Target, an archaeal Lrp/AsnC family transcriptional regulator: MDEKDQIIIEAMMKNGRISKMELARILGITEAAVRKRIAKLEEKGIILGYKAVIDYKAAGFLASITGIDVDPEKLWYVVEKLRDFDEIKSIWLTTGDHTIMTEILTKRTEELLKVHKEIEKIDGVRRVCPAIIISTLKF

Starting nanobody: QWQLVESGGGLVQAGGSLRLSCTASGFTVILNVMGWYRQTAGNEREWVAVIGRGGFTFYADSVKGRFTISRDNAKNTVYLQMNSLKPEDTAVYYCAAMGVNKKPMSWGQGTPVTVSS

Predicted starting complex, target first:
Amino acid sequence: MDEKDQIIIEAMMKNGRISKMELARILGITEAAVRKRIAKLEEKGIILGYKAVIDYKAAGFLASITGIDVDPEKLWYVVEKLRDFDEIKSIWLTTGDHTIMTEILTKRTEELLKVHKEIEKIDGVRRVCPAIIISTLKF
Amino acid sequence: QWQLVESGGGLVQAGGSLRLSCTASGFTVILNVMGWYRQTAGNEREWVAVIGRGGFTFYADSVKGRFTISRDNAKNTVYLQMNSLKPEDTAVYYCAAMGVNKKPMSWGQGTPVTVSS
């Protein structure tokens, strides 16, 4: 990854809707060269995807950042099962032994409780630790 | 396209060793969570080894101390070194890349390992 790729990434982190034309102007290269660089970053999995950053409560959602402790030998099995939940919008492996962090969105409180209960039932899950998002103060 | 190609399987006597290889194209192995699972006919898959972007590793208890997962950045390849093989290790071994967001989890076609007594 070179200096131009780094500039592209930083610009896109600030504005995910920045045009290829504007990036080309900033970098002093063609729009086609920008497209090729972005496609390569996507192919390599450096750019994972694109989505809006939302104030979940203002948009009518209940949101939780939920930590999940798992048996080490069950990590991949648990991850497979978690990927099947439409309510789980993000899954991360974090530092500290066997920790999965998730972002979970539902419309109603009973749905959120049900999702957490279902996660607890997955073979290999030792603990489910919800943290309900009250407010978004920076993004 | 994301592709994974496994190799290195075969027939080996108990106590022997094999090294499985998994070469990726379309993505970079060091930037992903990579793993090996094995499956016998009629049974659920068993995840035997996982290596993450930061180099952390996980092993199933049944293979700890005998199997080692590693990767070679220059070759974009993940390895499974299997030592002190037992007949119970007989299975088809699959390489996997943990899917991210809208991408499905990627799977290879598998490489058979047979451990004779």

The site comprised the target's helical residues E42–K44 and most of P72–D84, with G45, L48 and D86 in loops and L93 on a strand. All structures and outcomes were computed, not measured. Numbering is sequential along each chain, not an antibody scheme. Each design was made from the best so far, called the parent.

## Design 1

F27→Y + F56→R changed CDR1 and CDR2 of the starting nanobody, which had no reliable pose to read contacts from. In predicted binding, the variant underperformed the parent. It also lacked a reliable pose, so contacts could not explain the drop.

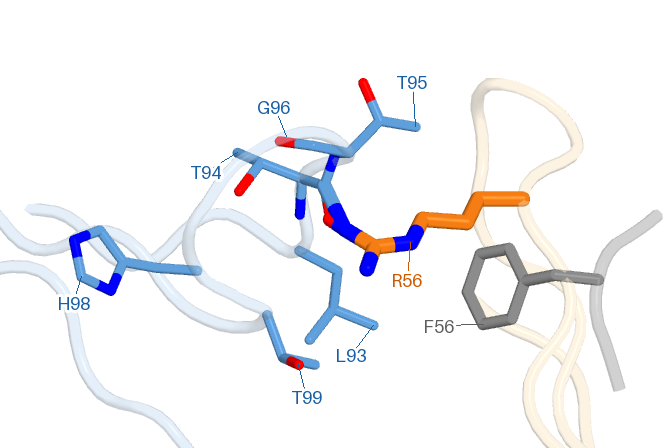
F56→R near target L93, T95 and H98, with the old side chain gray, the new one orange and target residues blue. Each close-up shows one of several predicted models, with close polar atoms joined by dashes; some don't hold up in repeat predictions, and the text doesn't count them.

## Design 2

G99→P + P104→G moved a proline within CDR3, again from the unplaced start. Predicted affinity rose far above the parent's, and this became the new parent. A defined complex appeared, with the backbones of P99 and G104 hydrogen-bonded to target R83. Proline restricts a backbone and glycine frees it, so the pair may have reshaped the loop to fit R83.

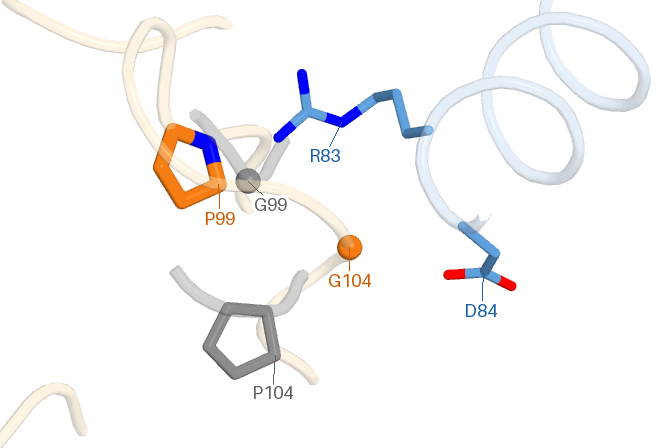
G99→P + P104→G, superposed, beside target R83 and D84.

## Design 3

V50→F + P99→H replaced a CDR2 valine lying against target W76 and the proline bonded to target R83. The modelled complex formed far less readily, with no dependable pose. Crowding at W76 or a loosened CDR3 could each have been responsible.

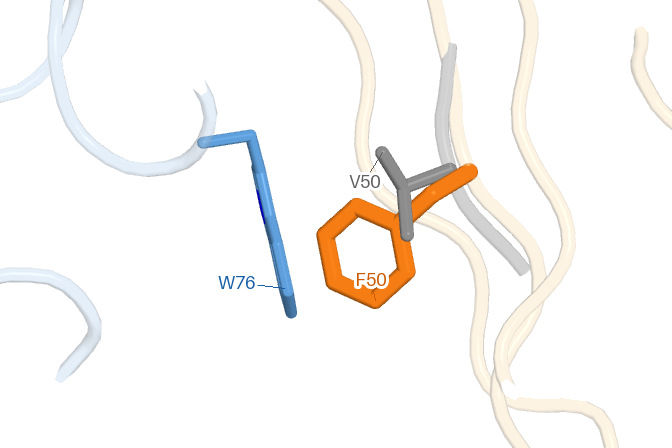
V50→F, superposed, beside target W76.

## Design 4

V50→F + R53→S changed the same valine and a CDR2 arginine that touched target G45 and hydrogen-bonded to its backbone. The pair yielded a far looser predicted binder. No pose was convincing, and the cost of added bulk could not be separated from that of losing arginine.

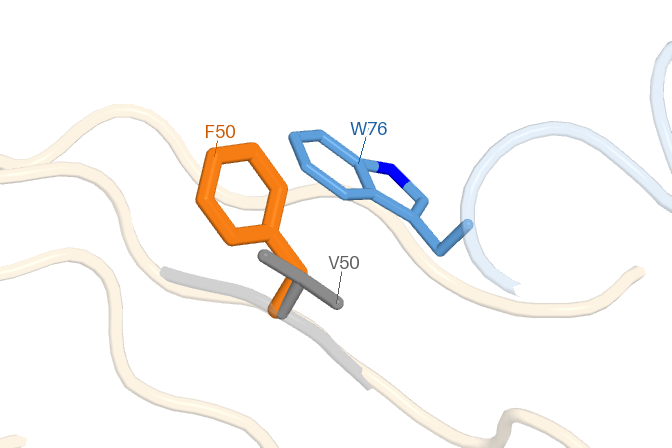
V50→F in an overlay with target W76.

## Design 5

V33→Y + F58→V altered two residues resting on target W76, with F58 also reaching target L75. The change seemed to hurt predicted binding badly. The binder had no settled placement, perhaps because enlarging one side chain and shrinking the other spoiled the fit around the tryptophan.

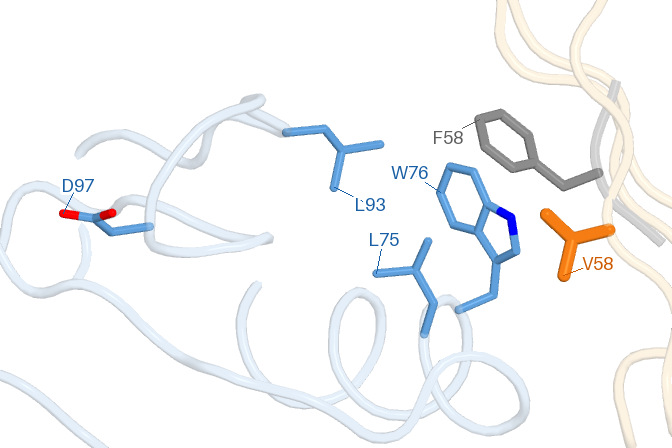
F58→V near target L75, W76 and L93.

## Design 6

F58→L + M105→H replaced the ring on target L75 and W76 and the CDR3 methionine on target E80. Modelled binding fell short of the parent's.

L58 kept both contacts, and H105 hydrogen-bonded to E80. Binder Y37 exchanged its bond to the W76 backbone for bonds to the W76 and E80 side chains, while binder E44 left target Y77. The new polar contacts apparently did not repay the losses.

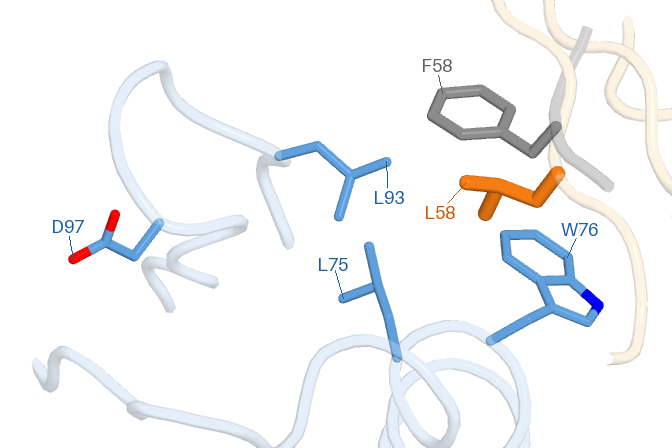
F58→L near target L75, W76 and L93.

## Design 7

G104→A added a methyl group where the binder's backbone hydrogen-bonded to both the backbone and side chain of target R83. Expected affinity sank far below the parent's. This mutation alone left no reliable pose, suggesting that the loop needed glycine's small size or unusual backbone angles.

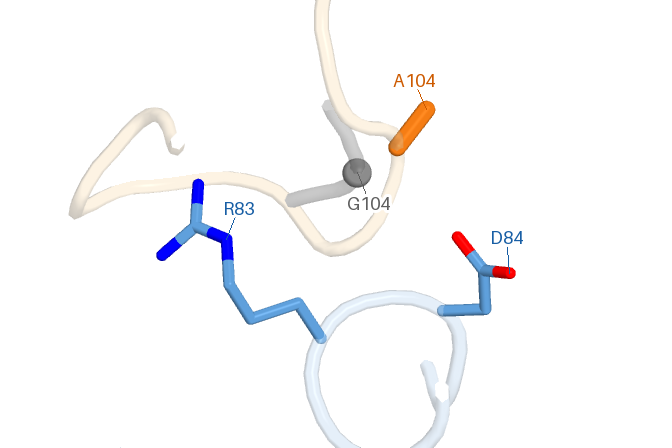
G104→A, superposed, beside target R83 and D84.

## Design 8

K102→Y replaced another CDR3 residue whose backbone bonded to target R83. The complex was predicted to form much less readily, and its geometry became uncertain. Tyrosine has the same backbone groups, so the ring may have disturbed the loop's shape, or the lost charge may have mattered.

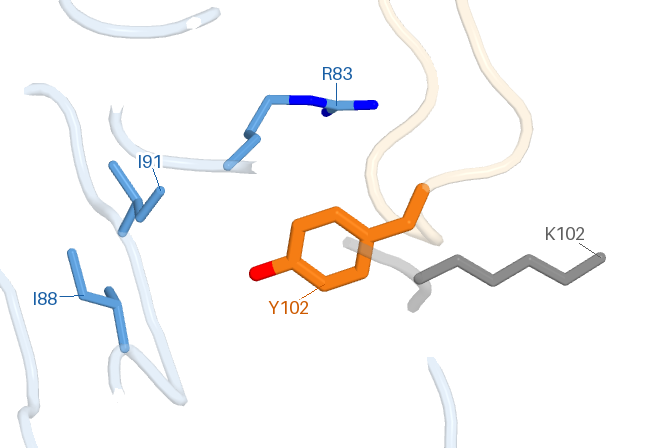
K102→Y near target R83, I88 and I91.

## Design 9

V33→L + F58→H changed the CDR1 valine on target W76 and the CDR2 ring on target L75 and W76. This yielded a looser binder in the model.

L33 still met W76, while H58 hydrogen-bonded to it but gave up the packing. Binder K103 gained target D84, but binder Y37 and E44 lost their bonds to target W76 and Y77. A polar bond may have been a poor substitute for hydrophobic cover.

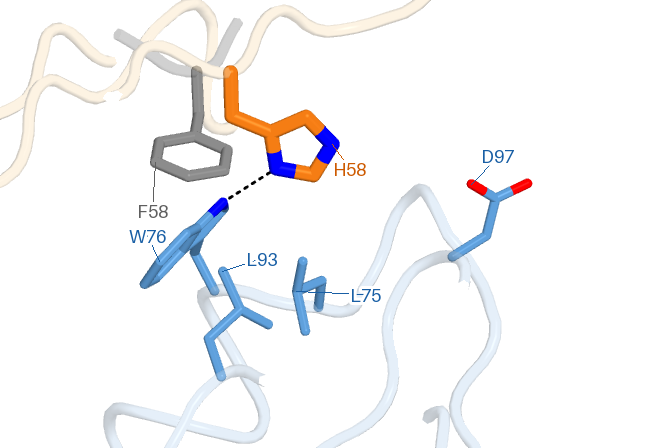
F58→H near target L75, W76 and L93.

## Design 10

M105→L put a branched side chain in place of the methionine lying along target E80. The change appeared to hurt computed binding greatly.

L105 still touched E80, and binder M98 gained target V79, but framework Y37 and E44 again lost their bonds to target W76 and Y77. Methionine's slender, flexible chain may have let the framework sit better against the helix.

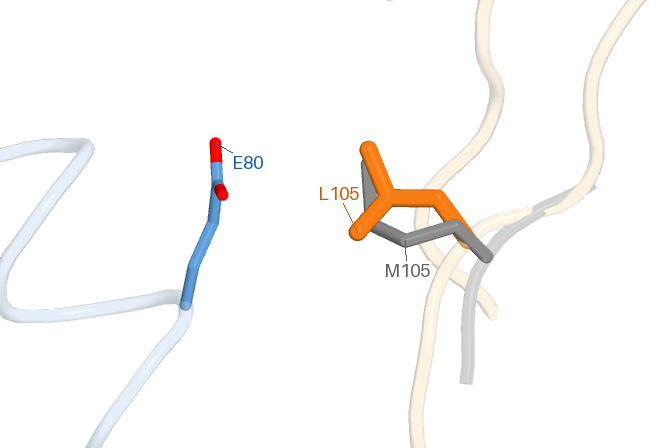
M105→L, superposed, beside target E80.

## Design 11

N101→W + M105→H changed a CDR3 residue with no consistent contact and the methionine on target E80. Predicted binding trailed the parent's by a wide margin.

W101 only grazed target L48, and H105 scarcely reached E80. Binder Y37 bonded to E80 instead of the target W76 backbone, and binder L31 lost target E43. The large ring seemingly added little and may have shifted the binder.

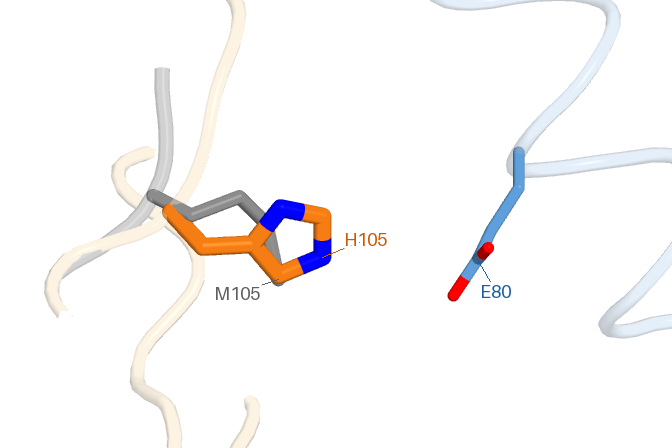
M105→H, superposed, beside target E80.

## Design 12

K102→Y + K103→W replaced two lysines, the first backbone-bonded to target R83 and the second salt-bridged to target D86. Computed affinity dropped far below the parent's, with no trustworthy pose. Tryptophan cannot make that salt bridge, but K102→Y had been very damaging alone, so the cost at 103 remained unknown.

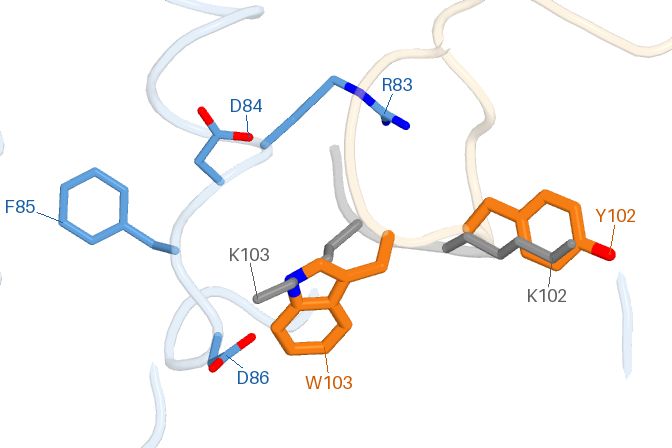
K102→Y + K103→W, superposed, beside target R83, D84 and D86.

## Design 13

P99→Y + K102→D changed two residues whose backbones held target R83. The predicted complex formed far less readily and had no clear arrangement. Losing proline's rigidity, or placing an acid in a loop near target D84 and D86, could have explained this.

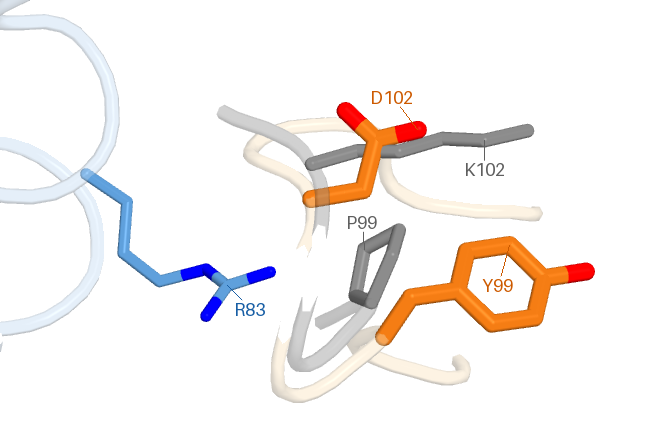
P99→Y + K102→D beside target R83.

## Design 14

V50→F + V100→I enlarged the valines on target W76 and L48, respectively. The result was expected to bind much more loosely.

Both new residues kept those partners, but binder E44 lost target Y77, and binder K103 shifted its packing from target D86 to D84. Every design containing V50→F had fared very poorly, hinting at limited room beside W76, although that mutation was never tested alone.

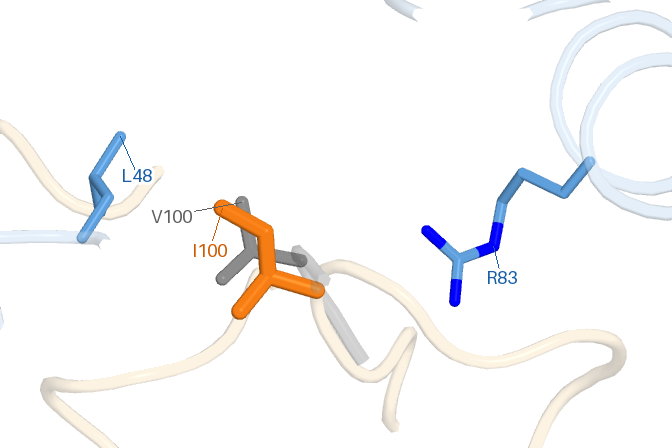
V100→I near target L48 and R83.

## Design 15

L31→A shortened a CDR1 leucine that lay against target E43 and K44. The change seemed to help predicted binding greatly, and the variant became the parent.

A31 only brushed target E42–G45, while binder T28 gained a hydrogen bond to the E43 backbone. Binder R53 lost its bond to G45 and settled on target L48, and binder F56 reached target W76. Removing a greasy side chain from this charged patch probably let neighboring residues seat better.

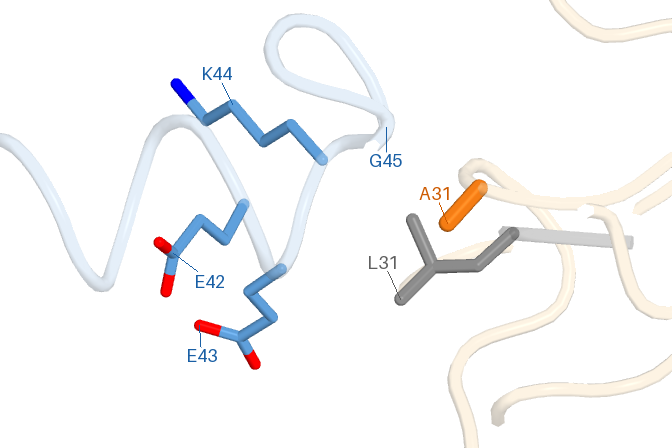
L31→A beside target E42, E43, K44 and G45.

## Design 16

R53→F replaced the arginine now resting on target L48. In modelled binding, the variant greatly underperformed the new parent. No dependable pose remained, suggesting that hydrophobicity could not replace arginine's reach, flexibility or charge.

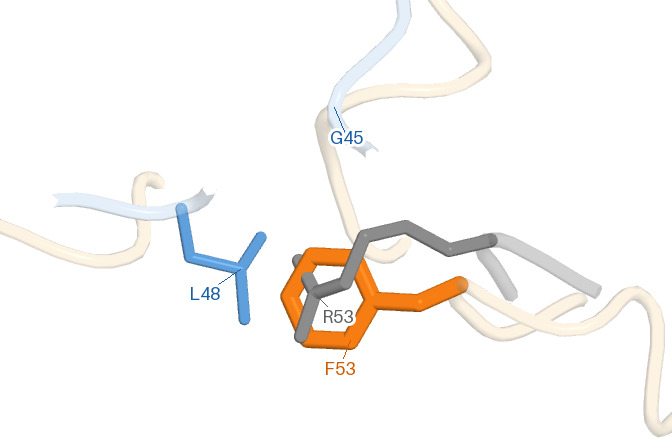
R53→F near target G45 and L48.

## Design 17

R53→K + F58→Y made conservative changes to the arginine on target L48 and the ring on target L75, W76 and L93. Predicted affinity sank below the parent's.

K53 only skimmed target G45 and L48, Y58 kept L75 and W76 but lost L93, and binder F56 left W76. Lysine's shorter reach or tyrosine's hydroxyl may have loosened the packing.

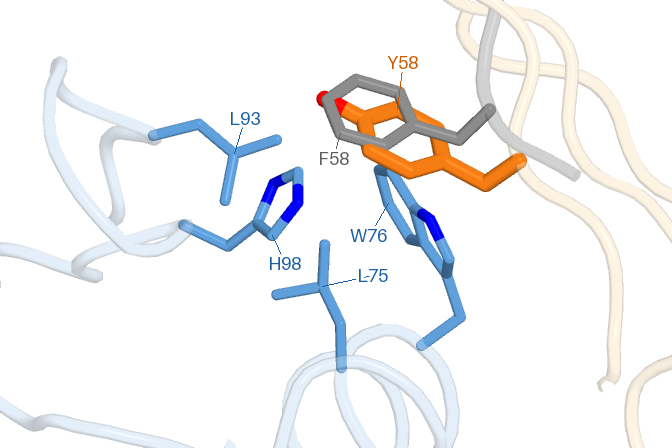
F58→Y near target L75, W76 and L93.

## Design 18

R53→Y put a polar aromatic in place of the arginine on target L48. The computed complex formed much less readily.

Y53 still lay on L48, but binder Y37 and E44 lost their bonds to target W76 and Y77. As with phenylalanine, a rigid, uncharged ring here seemed to unsettle the wider interface.

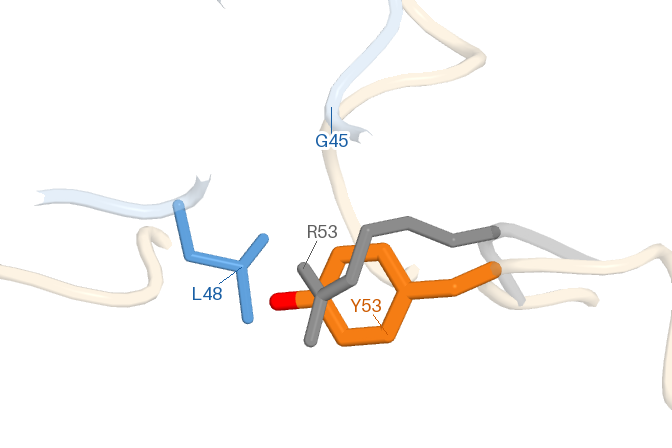
R53→Y near target G45 and L48.

## What the predictions favored

Design 15 ranked highest, far above the start, and carried L31→A + G99→P + P104→G. Its predicted interface was moderately confident.

Final sequence: QWQLVESGGGLVQAGGSLRLSCTASGFTVIANVMGWYRQTAGNEREWVAVIGRGGFTFYADSVKGRFTISRDNAKNTVYLQMNSLKPEDTAVYYCAAMPVNKKGMSWGQGTPVTVSS

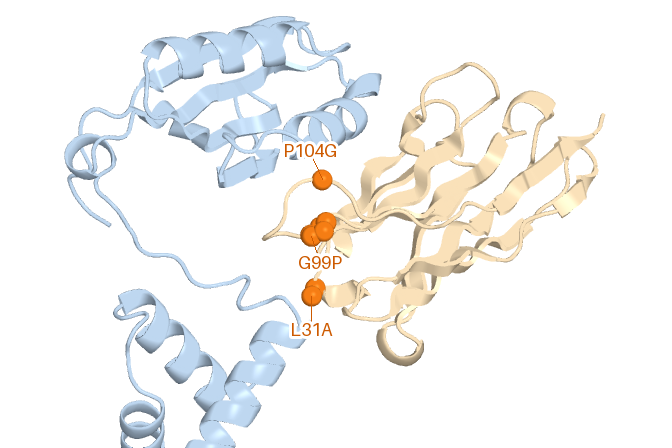
The whole final complex, with the target pale blue, the binder pale orange and side chains that differ from the start as orange spheres.

The predictions favored a close hydrophobic fit around target W76, supplied by binder V33, W47, V50, F56, F58 and M98. Valines at 33 and 50 and phenylalanine at 58 did best, though alternatives were only tested in paired mutations. Framework Y37 and E44 added hydrogen bonds to target W76 and Y77, which weaker designs often lost.

Target R83 was held by the CDR3 backbone, where the preferred residues were proline at 99, lysine at 102 and glycine at 104. Nearby, binder K103 paired with target D86, and flexible M105 lay on target E80. At the site's other patch, the predictions favored a small residue at binder position 31, facing target E43 and K44, and arginine at 53, joining binder V100 on target L48.

The clearest things to avoid in the binder, each isolated by a single mutation, were leucine at 31 or 105, aromatic rings at 53 or 102, and even a methyl group at 104.